# Antibody variants against a Streptomyces PASTA domain-containing protein

Target, a PASTA domain-containing protein from an unclassified Streptomyces: SATAVEGHRDGDKTKTIETTACTEPEESYDDSTKIRVPDFQFKYLSSVKSCLQAAGWKVKIKYEDENTYGQGTVMEQFPAADTDVDPKDMPQIQLGVSTGNPS

Starting antibody Fv, numbered sequentially along each chain: VH: QVQLVQSGGGVVQPRRSLRLSCAASGFTLRSKSIHWVRQAPGKGLEWVAVIYGILGVTYYADSVKGRFTVSRDNSKNTLYLQMNSLRAEDTSVYYCARKETKGRYSDRSEHWFDTWGQGTLVTVSS VL: QPVLTQPPSASGSPGQRVTISCSGSSSNIGIFYVNWYQQLPGTAPKLLIYSDNNRPSGVPDRFSGSKSGTSASLAISGLQSEDEAVYYCAATDSRLLGAWVFGGGTKLTVL

Predicted starting complex, target first:
């Protein structure tokens, strides 16, 4: 229902991630049974969701007001990008996402 | 502009507790990850802990895990490091540092500490 | 915990060029950007070089960084007395869930 918030900024929908980043993730350098978490930071949320869904990875989203990068921009992720994780015990991916509204 | 102002240090006996403060100005604390880095007298920098800005997730170095806790009071724009069960080897100058990031479309995101607090000395001695 | 290896000391005369090395592994420098921090006596560290080879505003162009494989290097040309400081390289590590690894620091003496 909220519409024009003064200072609102839309995110850049062209900042996408390939779904293969999630379905064919890079292998850990130290442990061939592990993969490295993709870099979702500063990508547009809809593209990131498609990547995660294609791999069946669980996601939790937390929103934060900021209008430098704009609505839908992934601002934070946990685990951090390129962290070694066990794909057979994949952690829930947590994303901090911009609302596009001034704080 | 962007500043981190620290307080709360001092001399304390082993196995006691101390809480350090790191007050942010020029940015909203929840917008950035903040890290604690310490430096023992005459020694190098050692990473201690992080709190993620938006997500609020915390992670600790093995040397302090279970004894130190990072928390924050967003209404005061202030970060805290609660240090329990202090040991002589915890004697250090403690810095808080803000992590800045820059995204790249086809490459890994860039990360660095762009702003450091002035440091707070903690001395653990009997 | 992984560490980055730096020489403990370096020296040079005013006007000279010195380099400070930083050696890591495939799980840190091999994957991640390297940052350099300058710590002047009695002060907090200050960002000197970010993302391998970028200078923040206010850092003179006589400071430069480079990276090859699992090693990084900081070069200081036209050495000046105010460059006397300890220099730290830093990177994250894929094994450490967003933690940071620092080099042991290199104390630069200007003769």
């Amino acid at each position: 229902s909220a519409t024009a918030v003064e200072g609102h900024r839309d995110g850049d929908k062209t900042k996408t991630i390939e779904t293969t980043a999630c379905t064919e993730p890079e292998e850990s350098y130290d442990d061939s049974t592990k993969i490295r978490v993709p870099d979702f930071q500063f990508k547009y949320l809809s593209s990131v969701k498609s990547c995660l869904q294609a791999a069946g990875w669980k996601v939790k989203i937390k929103y934060e007001d900021e209008n430098t990068y704009g609505q839908g921009t992934v601002m934070e992720q946990f685990p951090a990008a390129d962290t070694d994780v066990d794909p057979k015990d994949m952690p829930q991916i947590q994303l901090g996402v911009s609302t596009g509204n001034p704080s | 502009q962007v500043q981190l102002v620290q307080s709360g240090g001092g001399v304390v006996q082993p196995r006691r507790s101390l809480r350090l403060s790191c007050a942010a100005s020029g940015f909203t604390l929840r917008s950035k990850s903040i890290h604690w880095v310490r430096q023992a007298p005459g020694k190098g920098l050692e990473w201690v802990a992080v709190i993620y800005g938006i997500l609020g997730v915390t992670y600790y170095a093995d040397s302090v895990k279970g004894r130190f806790t990072v928390s924050r009071d967003n209404s005061k724009n202030t970060l805290y490091l609660q240090m329990n069960s202090l040991r002589a080897e915890d004697t250090s100058v403690y810095y808080c540092a803000r992590k800045e990031t820059k995204g790249r479309y086809s490459d890994r995101s860039e990360h660095w500490f762009d702003t450091w607090g002035q440091g707070t000395l903690v001395t653990v001695s009997s | 915990q992984p560490v980055l290896t730096q020489p403990p000391s370096a020296s040079g005369s005013p006007g000279q060029r010195v380099t400070i090395s930083c050696s890591g592994s495939s799980s840190n420098i091999g994957i991640f950007y390297v940052n350099w921090y300058q710590q002047l006596p009695g002060t907090a560290p200050k960002l000197l070089i970010y993302s391998d080879n970028n200078r923040p505003s206010g850092v003179p162009d006589r400071f430069s960084g480079s990276k090859s494989g699992t090693s990084a290097s900081l070069a200081i040309s036209g050495l000046q007395s105010e460059d006397e400081a300890v220099y730290y390289c830093a990177a994250t590590d894929s094994r450490l869930l967003g933690a940071w690894v620092f080099g042991g620091g290199t104390k630069l003496t200007v003769l």

All structures and binding outcomes described here were computed, not measured.

## 1. Light I31T + light R95W

In the starting antibody, the first working design, light I31 lay against target Y29, R36 and D82, and light R95 formed a salt bridge with target D30. The variant was predicted to bind far more weakly. Threonine no longer reached R36, while tryptophan touched and hydrogen-bonded to D30. Giving up a charge pair and some packing may both have been costly.

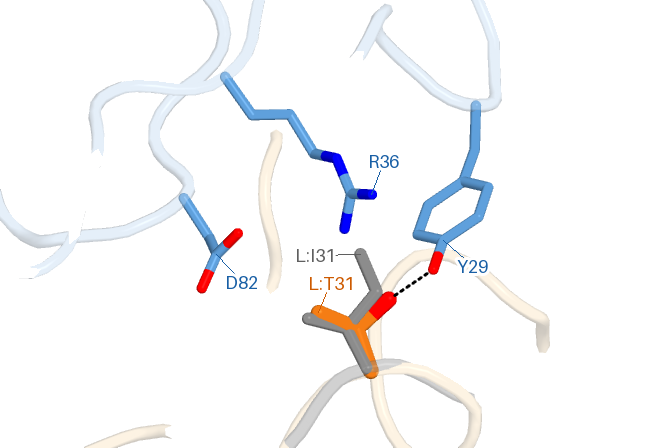
Light I31T with target Y29, R36 and D82; in the close-ups, old side chains are gray, new ones orange and target residues blue. The close-ups each come from a single predicted structure, whose polar contacts are dashed; the text goes by what most predictions agree on, which may be fewer bonds.

## 2. Heavy H111A + light S94K

Heavy H111 only grazed target Q41, whereas light S94 hydrogen-bonded to target D84, including a link between their backbones. The pair came out far behind in the prediction. Alanine made no lasting contact, and lysine left D84 for target Y29 and a salt bridge with D30. The antibody shifted, and heavy S33 and Y52 lost target E76, suggesting that the new charge pair came with a poorer overall fit.

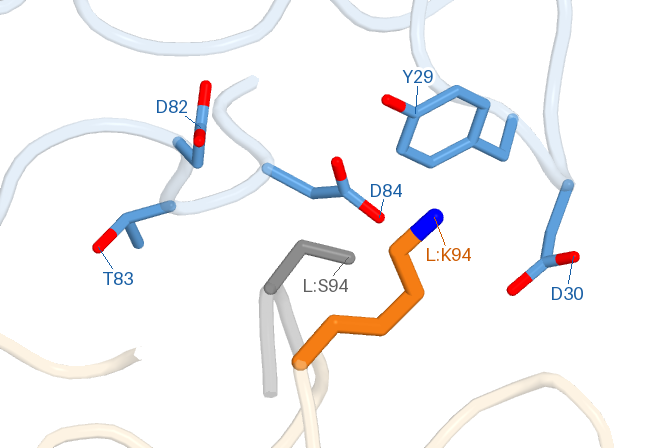
Light S94K with target Y29, D30 and D84.

## 3. Heavy Y52F + heavy Y105F + light L97T

Heavy Y52 rested on target E76 and F78, heavy Y105 touched target K15 and hydrogen-bonded to T16, and light L97 met target T83. This combination was computed to be highly unfavorable. The variant had lost two hydroxyl groups and a leucine's nonpolar bulk, but it could not be placed reliably on the target, so the cause remained open.

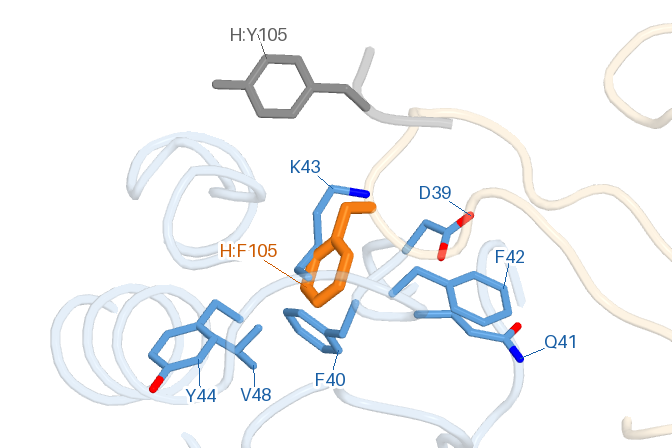
Heavy Y105F, overlaid on the working design's pose, with target Q41, F42 and K43.

## 4. Heavy G53L + light F32Y + light S94N

The backbone of heavy G53 hydrogen-bonded to target E76, light F32 leaned on target D82, and light S94 bonded to target D84. A much weaker binder was expected from these mutations. Each new residue nevertheless kept its predecessor's contacts. Nearby, heavy L55 lost target G96 and heavy S33 its bond to E76, hinting at a small displacement, but the contacts did not explain so large a decline.

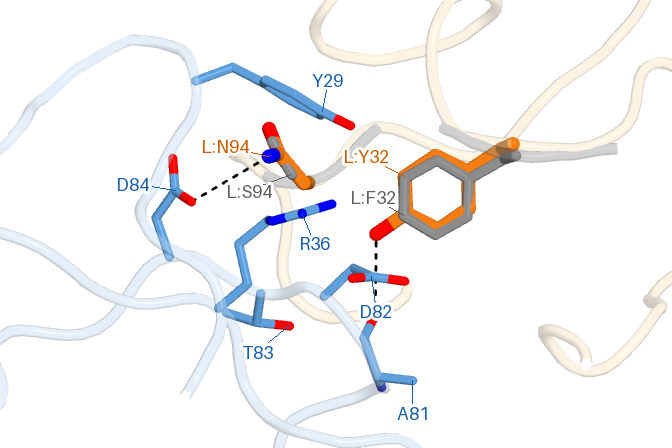
Light S94N and light F32Y with target Y29, D82 and D84.

## 5. Heavy L55P + heavy Y105D + light S94R

Heavy L55 nestled among target E76, Q77, F78, Q94, L95 and G96, with a backbone hydrogen bond to E76. Heavy Y105 met target K15 and T16, and light S94 held target D84. The variant was predicted to bind far worse, and no dependable binding geometry emerged. Proline lacks a backbone NH and restricts a loop's shape, making L55P a plausible culprit, although it was not tested alone.

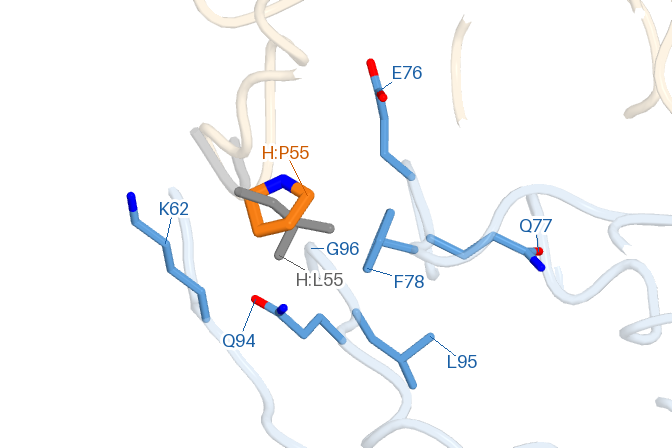
Heavy L55P with target E76, F78, Q94 and G96.

## 6. Heavy Y52F + light L97T

Two mutations from variant 3 returned, altering heavy Y52 beside target E76 and F78 and light L97 beside target T83. Again the prediction put the variant far behind, with its placement uncertain. Heavy Y105F was therefore not needed for such a loss. The tyrosine's hydroxyl, the leucine's bulk or both probably mattered.

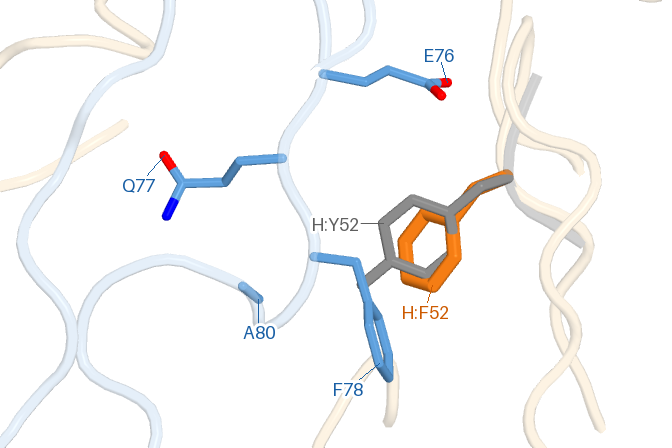
Heavy Y52F, overlaid on the working design's pose, with target E76 and F78.

## 7. Heavy I54V + heavy S109P

Heavy I54 fitted against target K62, E64, M75, E76 and G96, its backbone bonding to K62 and E76. Heavy S109 hydrogen-bonded to target D39 through backbone and side chain. Binding was predicted to be much weaker. The antibody moved to a different site, with valine against target E27 and I35 and proline against E18. A shorter side chain at 54 and the loss of serine's hydrogen-bond donors may have undermined the original arrangement.

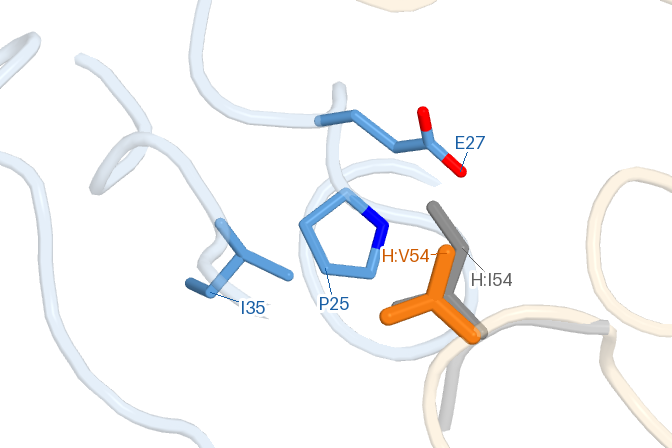
Heavy I54V with target P25, E27 and I35, the working design overlaid on the variant's pose.

## 8. Heavy T28N + heavy Y52H + heavy Y105I

Heavy T28 brushed target S103, heavy Y52 spanned target E76 and F78, and heavy Y105 reached target K15 and T16. These mutations were computed to be strongly unfavorable. Asparagine stayed marginal, isoleucine found no stable partner, and histidine retained only F78. Its smaller ring may have covered this patch less well than tyrosine.

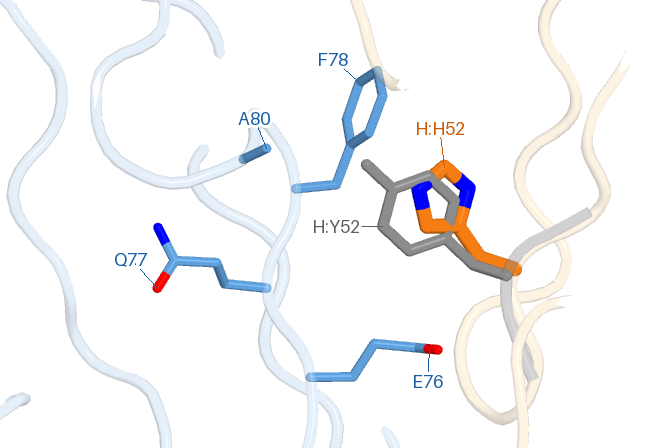
Heavy Y52H with target E76 and F78.

## 9. Heavy I54L + heavy V57G + light L97G

Heavy I54 sat among target K62, E64, M75, E76 and G96, heavy V57 touched target F78, and light L97 touched target T83. The result was expected to be a far weaker binder. Leucine kept the backbone bonds but lost packing against K62 and M75, and the glycines made little or no contact. Heavy Y59 picked up F78, yet apparently could not offset the lost nonpolar surface.

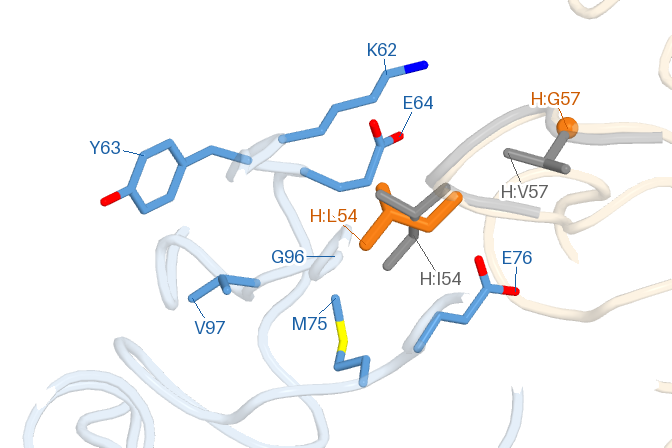
Heavy I54L and heavy V57G with target K62, M75 and E76.

## 10. Heavy K102G + heavy G103N

Heavy K102 and G103, both in CDR-H3, only skimmed target F42. This variant was predicted to bind more tightly and became the working design. Glycine remained peripheral, but asparagine settled against F42 and heavy S109 gained contact with target Q41. Moving the flexible glycine along the loop may have improved its fit around the aromatic ring. Heavy T101 lost its bond to Q41 and heavy Y105 left target T16, so neither contact appeared essential.

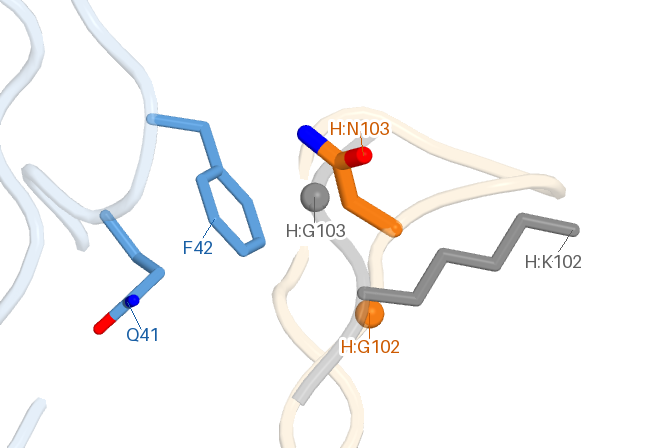
Heavy G103N and heavy K102G with target Q41 and F42.

## 11. Heavy Y52K + heavy I54V + heavy L55Y

Heavy Y52, I54 and L55 all contacted target E76 and together covered the strands bearing target K62, M75, F78 and G96. Replacing them was computed to be very unfavorable, and the complex could not be modelled with confidence. Changing charge, size and shape at once probably spoiled the close fit of CDR-H2.

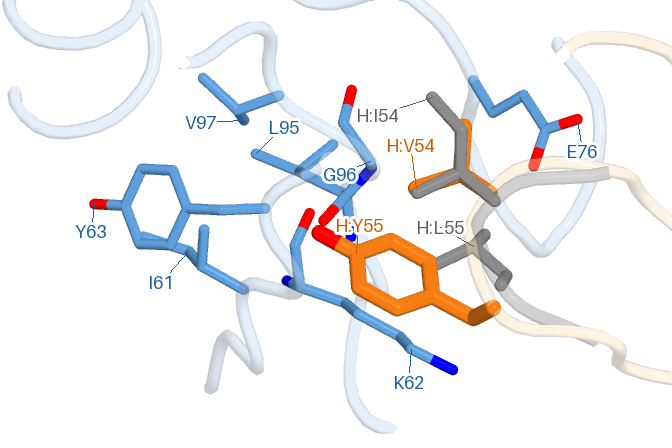
Heavy L55Y and heavy I54V, overlaid on the working design's pose, with target K62, E76 and G96.

## 12. Heavy I54H + heavy L55Y + light F32E

Heavy I54 and L55 lay around target E76 and G96, and light F32 adjoined target D82. The variant was predicted to bind much worse, with no trustworthy orientation on the target. Rings may have fitted poorly where branched aliphatic side chains had been, and glutamate may have been repelled by D82.

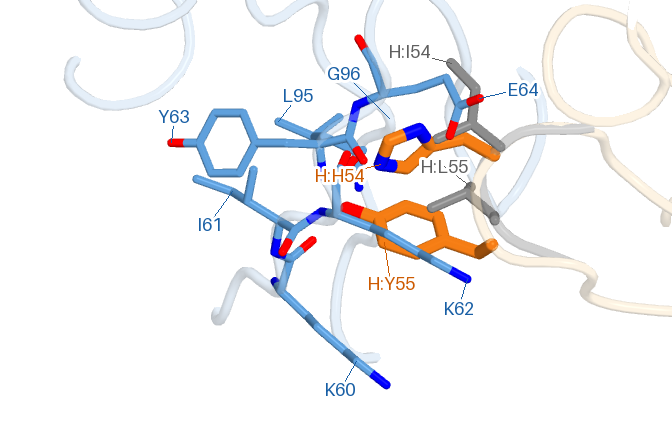
Heavy L55Y and heavy I54H, overlaid on the working design's pose, with target K62, E64 and G96.

## 13. Heavy G56E + heavy V57I + light G30R

Neither heavy G56 nor light G30 had a consistent target partner, while heavy V57 touched target F78. The variant came out ahead in the prediction, and all three mutations passed into the working design. Glutamate formed a salt bridge with target K62, isoleucine kept F78, and arginine lay against target Y29. The likely benefit was an interface extended from unused positions, at the apparently tolerable cost of heavy S33's bond to target E76. No mutation could be credited individually.

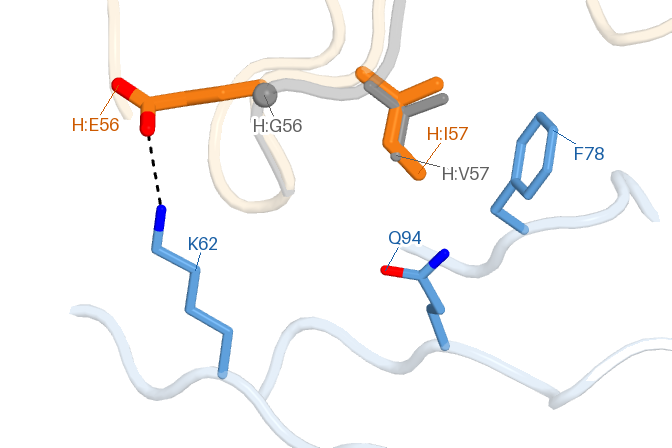
Heavy V57I and heavy G56E with target K62, F78 and Q94.

## 14. Heavy I54G + light S94A

Heavy I54 packed between target K62, E64, M75, E76 and G96, and light S94 bonded to target D84 through backbone and hydroxyl. The prediction was for weaker binding. Backbone bonds survived at both positions, but the packing and the hydroxyl bond disappeared, as did the salt bridge from heavy R30 to target E64. The side chains thus seemed to supply something the backbone alone could not.

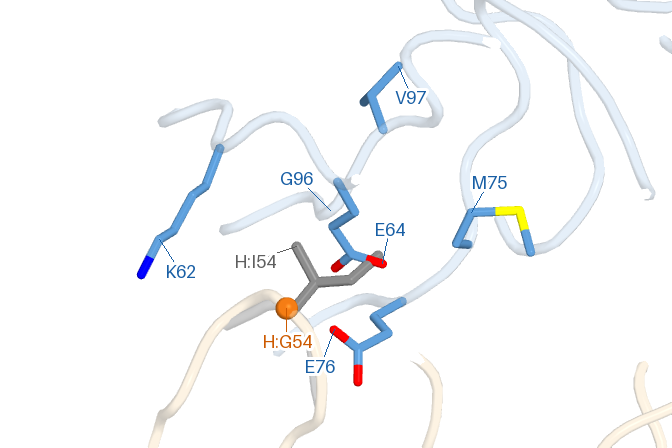
Heavy I54G with target K62, E64, M75 and E76.

## 15. Heavy G53Y + heavy R108K

Heavy G53 made a backbone bond to target E76, and heavy R108 paired with target D82 while lying near the like charge of target R36. Predicted binding was essentially unchanged, and the working design was retained. Tyrosine kept the bond and added packing against E76, so position 53 could accommodate a large side chain. Lysine preserved the salt bridge without the close approach to R36. These apparent improvements brought no net gain.

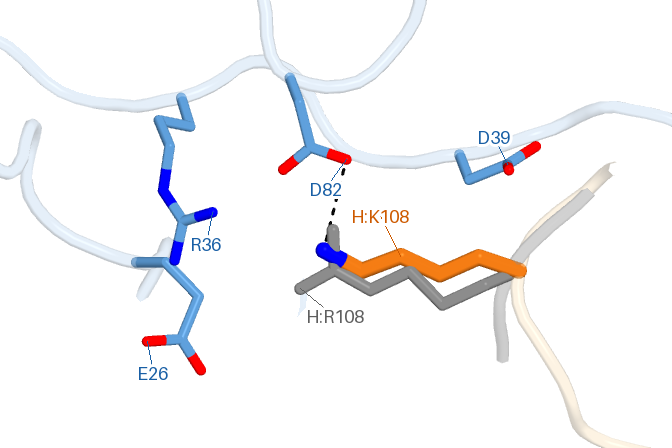
Heavy R108K with target R36 and D82.

## 16. Heavy K32Y + heavy H111L + light S94K

Heavy K32 and H111 made glancing contact with target E76 and Q41, respectively, and light S94 was hydrogen-bonded to target D84. The variant was expected to be a weaker binder. Tyrosine stayed marginal and leucine made no regular contact. Lysine formed salt bridges with target D30 and D84, but the serine's hydrogen bonds were gone and light L97 lost its contact with target F78. As in variant 2, added charge pairing seemed not to compensate.

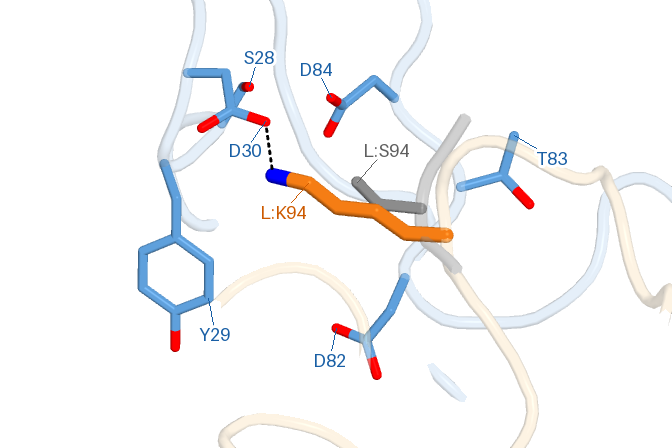
Light S94K with target Y29, D30 and D84.

## What the predictions favor

The best design was variant 13, carrying heavy G56E + V57I + K102G + G103N and light G30R. It was predicted to bind far better than the starting antibody, with a confidently modelled interface.

Final sequence: VH: QVQLVQSGGGVVQPRRSLRLSCAASGFTLRSKSIHWVRQAPGKGLEWVAVIYGILEITYYADSVKGRFTVSRDNSKNTLYLQMNSLRAEDTSVYYCARKETGNRYSDRSEHWFDTWGQGTLVTVSS VL: QPVLTQPPSASGSPGQRVTISCSGSSSNIRIFYVNWYQQLPGTAPKLLIYSDNNRPSGVPDRFSGSKSGTSASLAISGLQSEDEAVYYCAATDSRLLGAWVFGGGTKLTVL

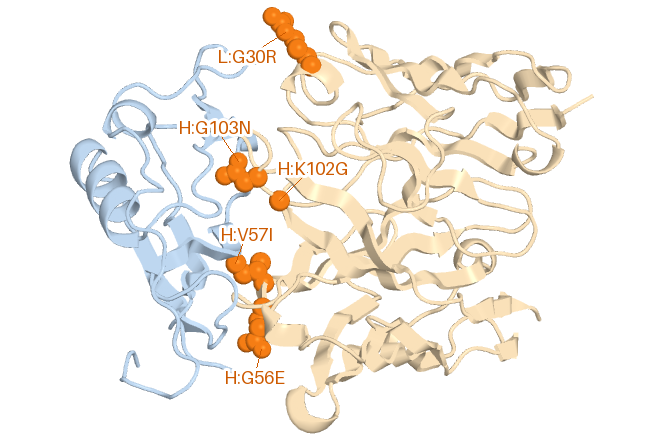
The final complex, with the target pale blue, the antibody pale orange and side chains differing from the start as orange spheres.

The predictions favored a CDR-H2 fitted closely to the target strands around E76: tyrosine at heavy 52, isoleucine at 54, leucine at 55 and a branched nonpolar residue at 57 against target F78, with backbone bonds to target E76 and K62. Complementary charges flanked this core, heavy E56 pairing with target K62 and heavy R30 with target E64.

In CDR-H3, they favored heavy G102 and N103 beside target F42, serine at heavy 109 for target D39, and arginine or lysine at heavy 108 for target D82. On the light chain, R30, I31 and F32 covered target Y29 and D82, the small polar S94 bonded to target D84, and L97 supplied nonpolar contact with target F78.

The changes to avoid were replacements of heavy Y52, I54 or L55, even conservative ones, proline at backbone-bonding positions, and substitutions of light S94 or L97. Because mutations always came in groups, these cautions remain inferences. Both predicted gains came from filling out lightly used positions while leaving the core intact.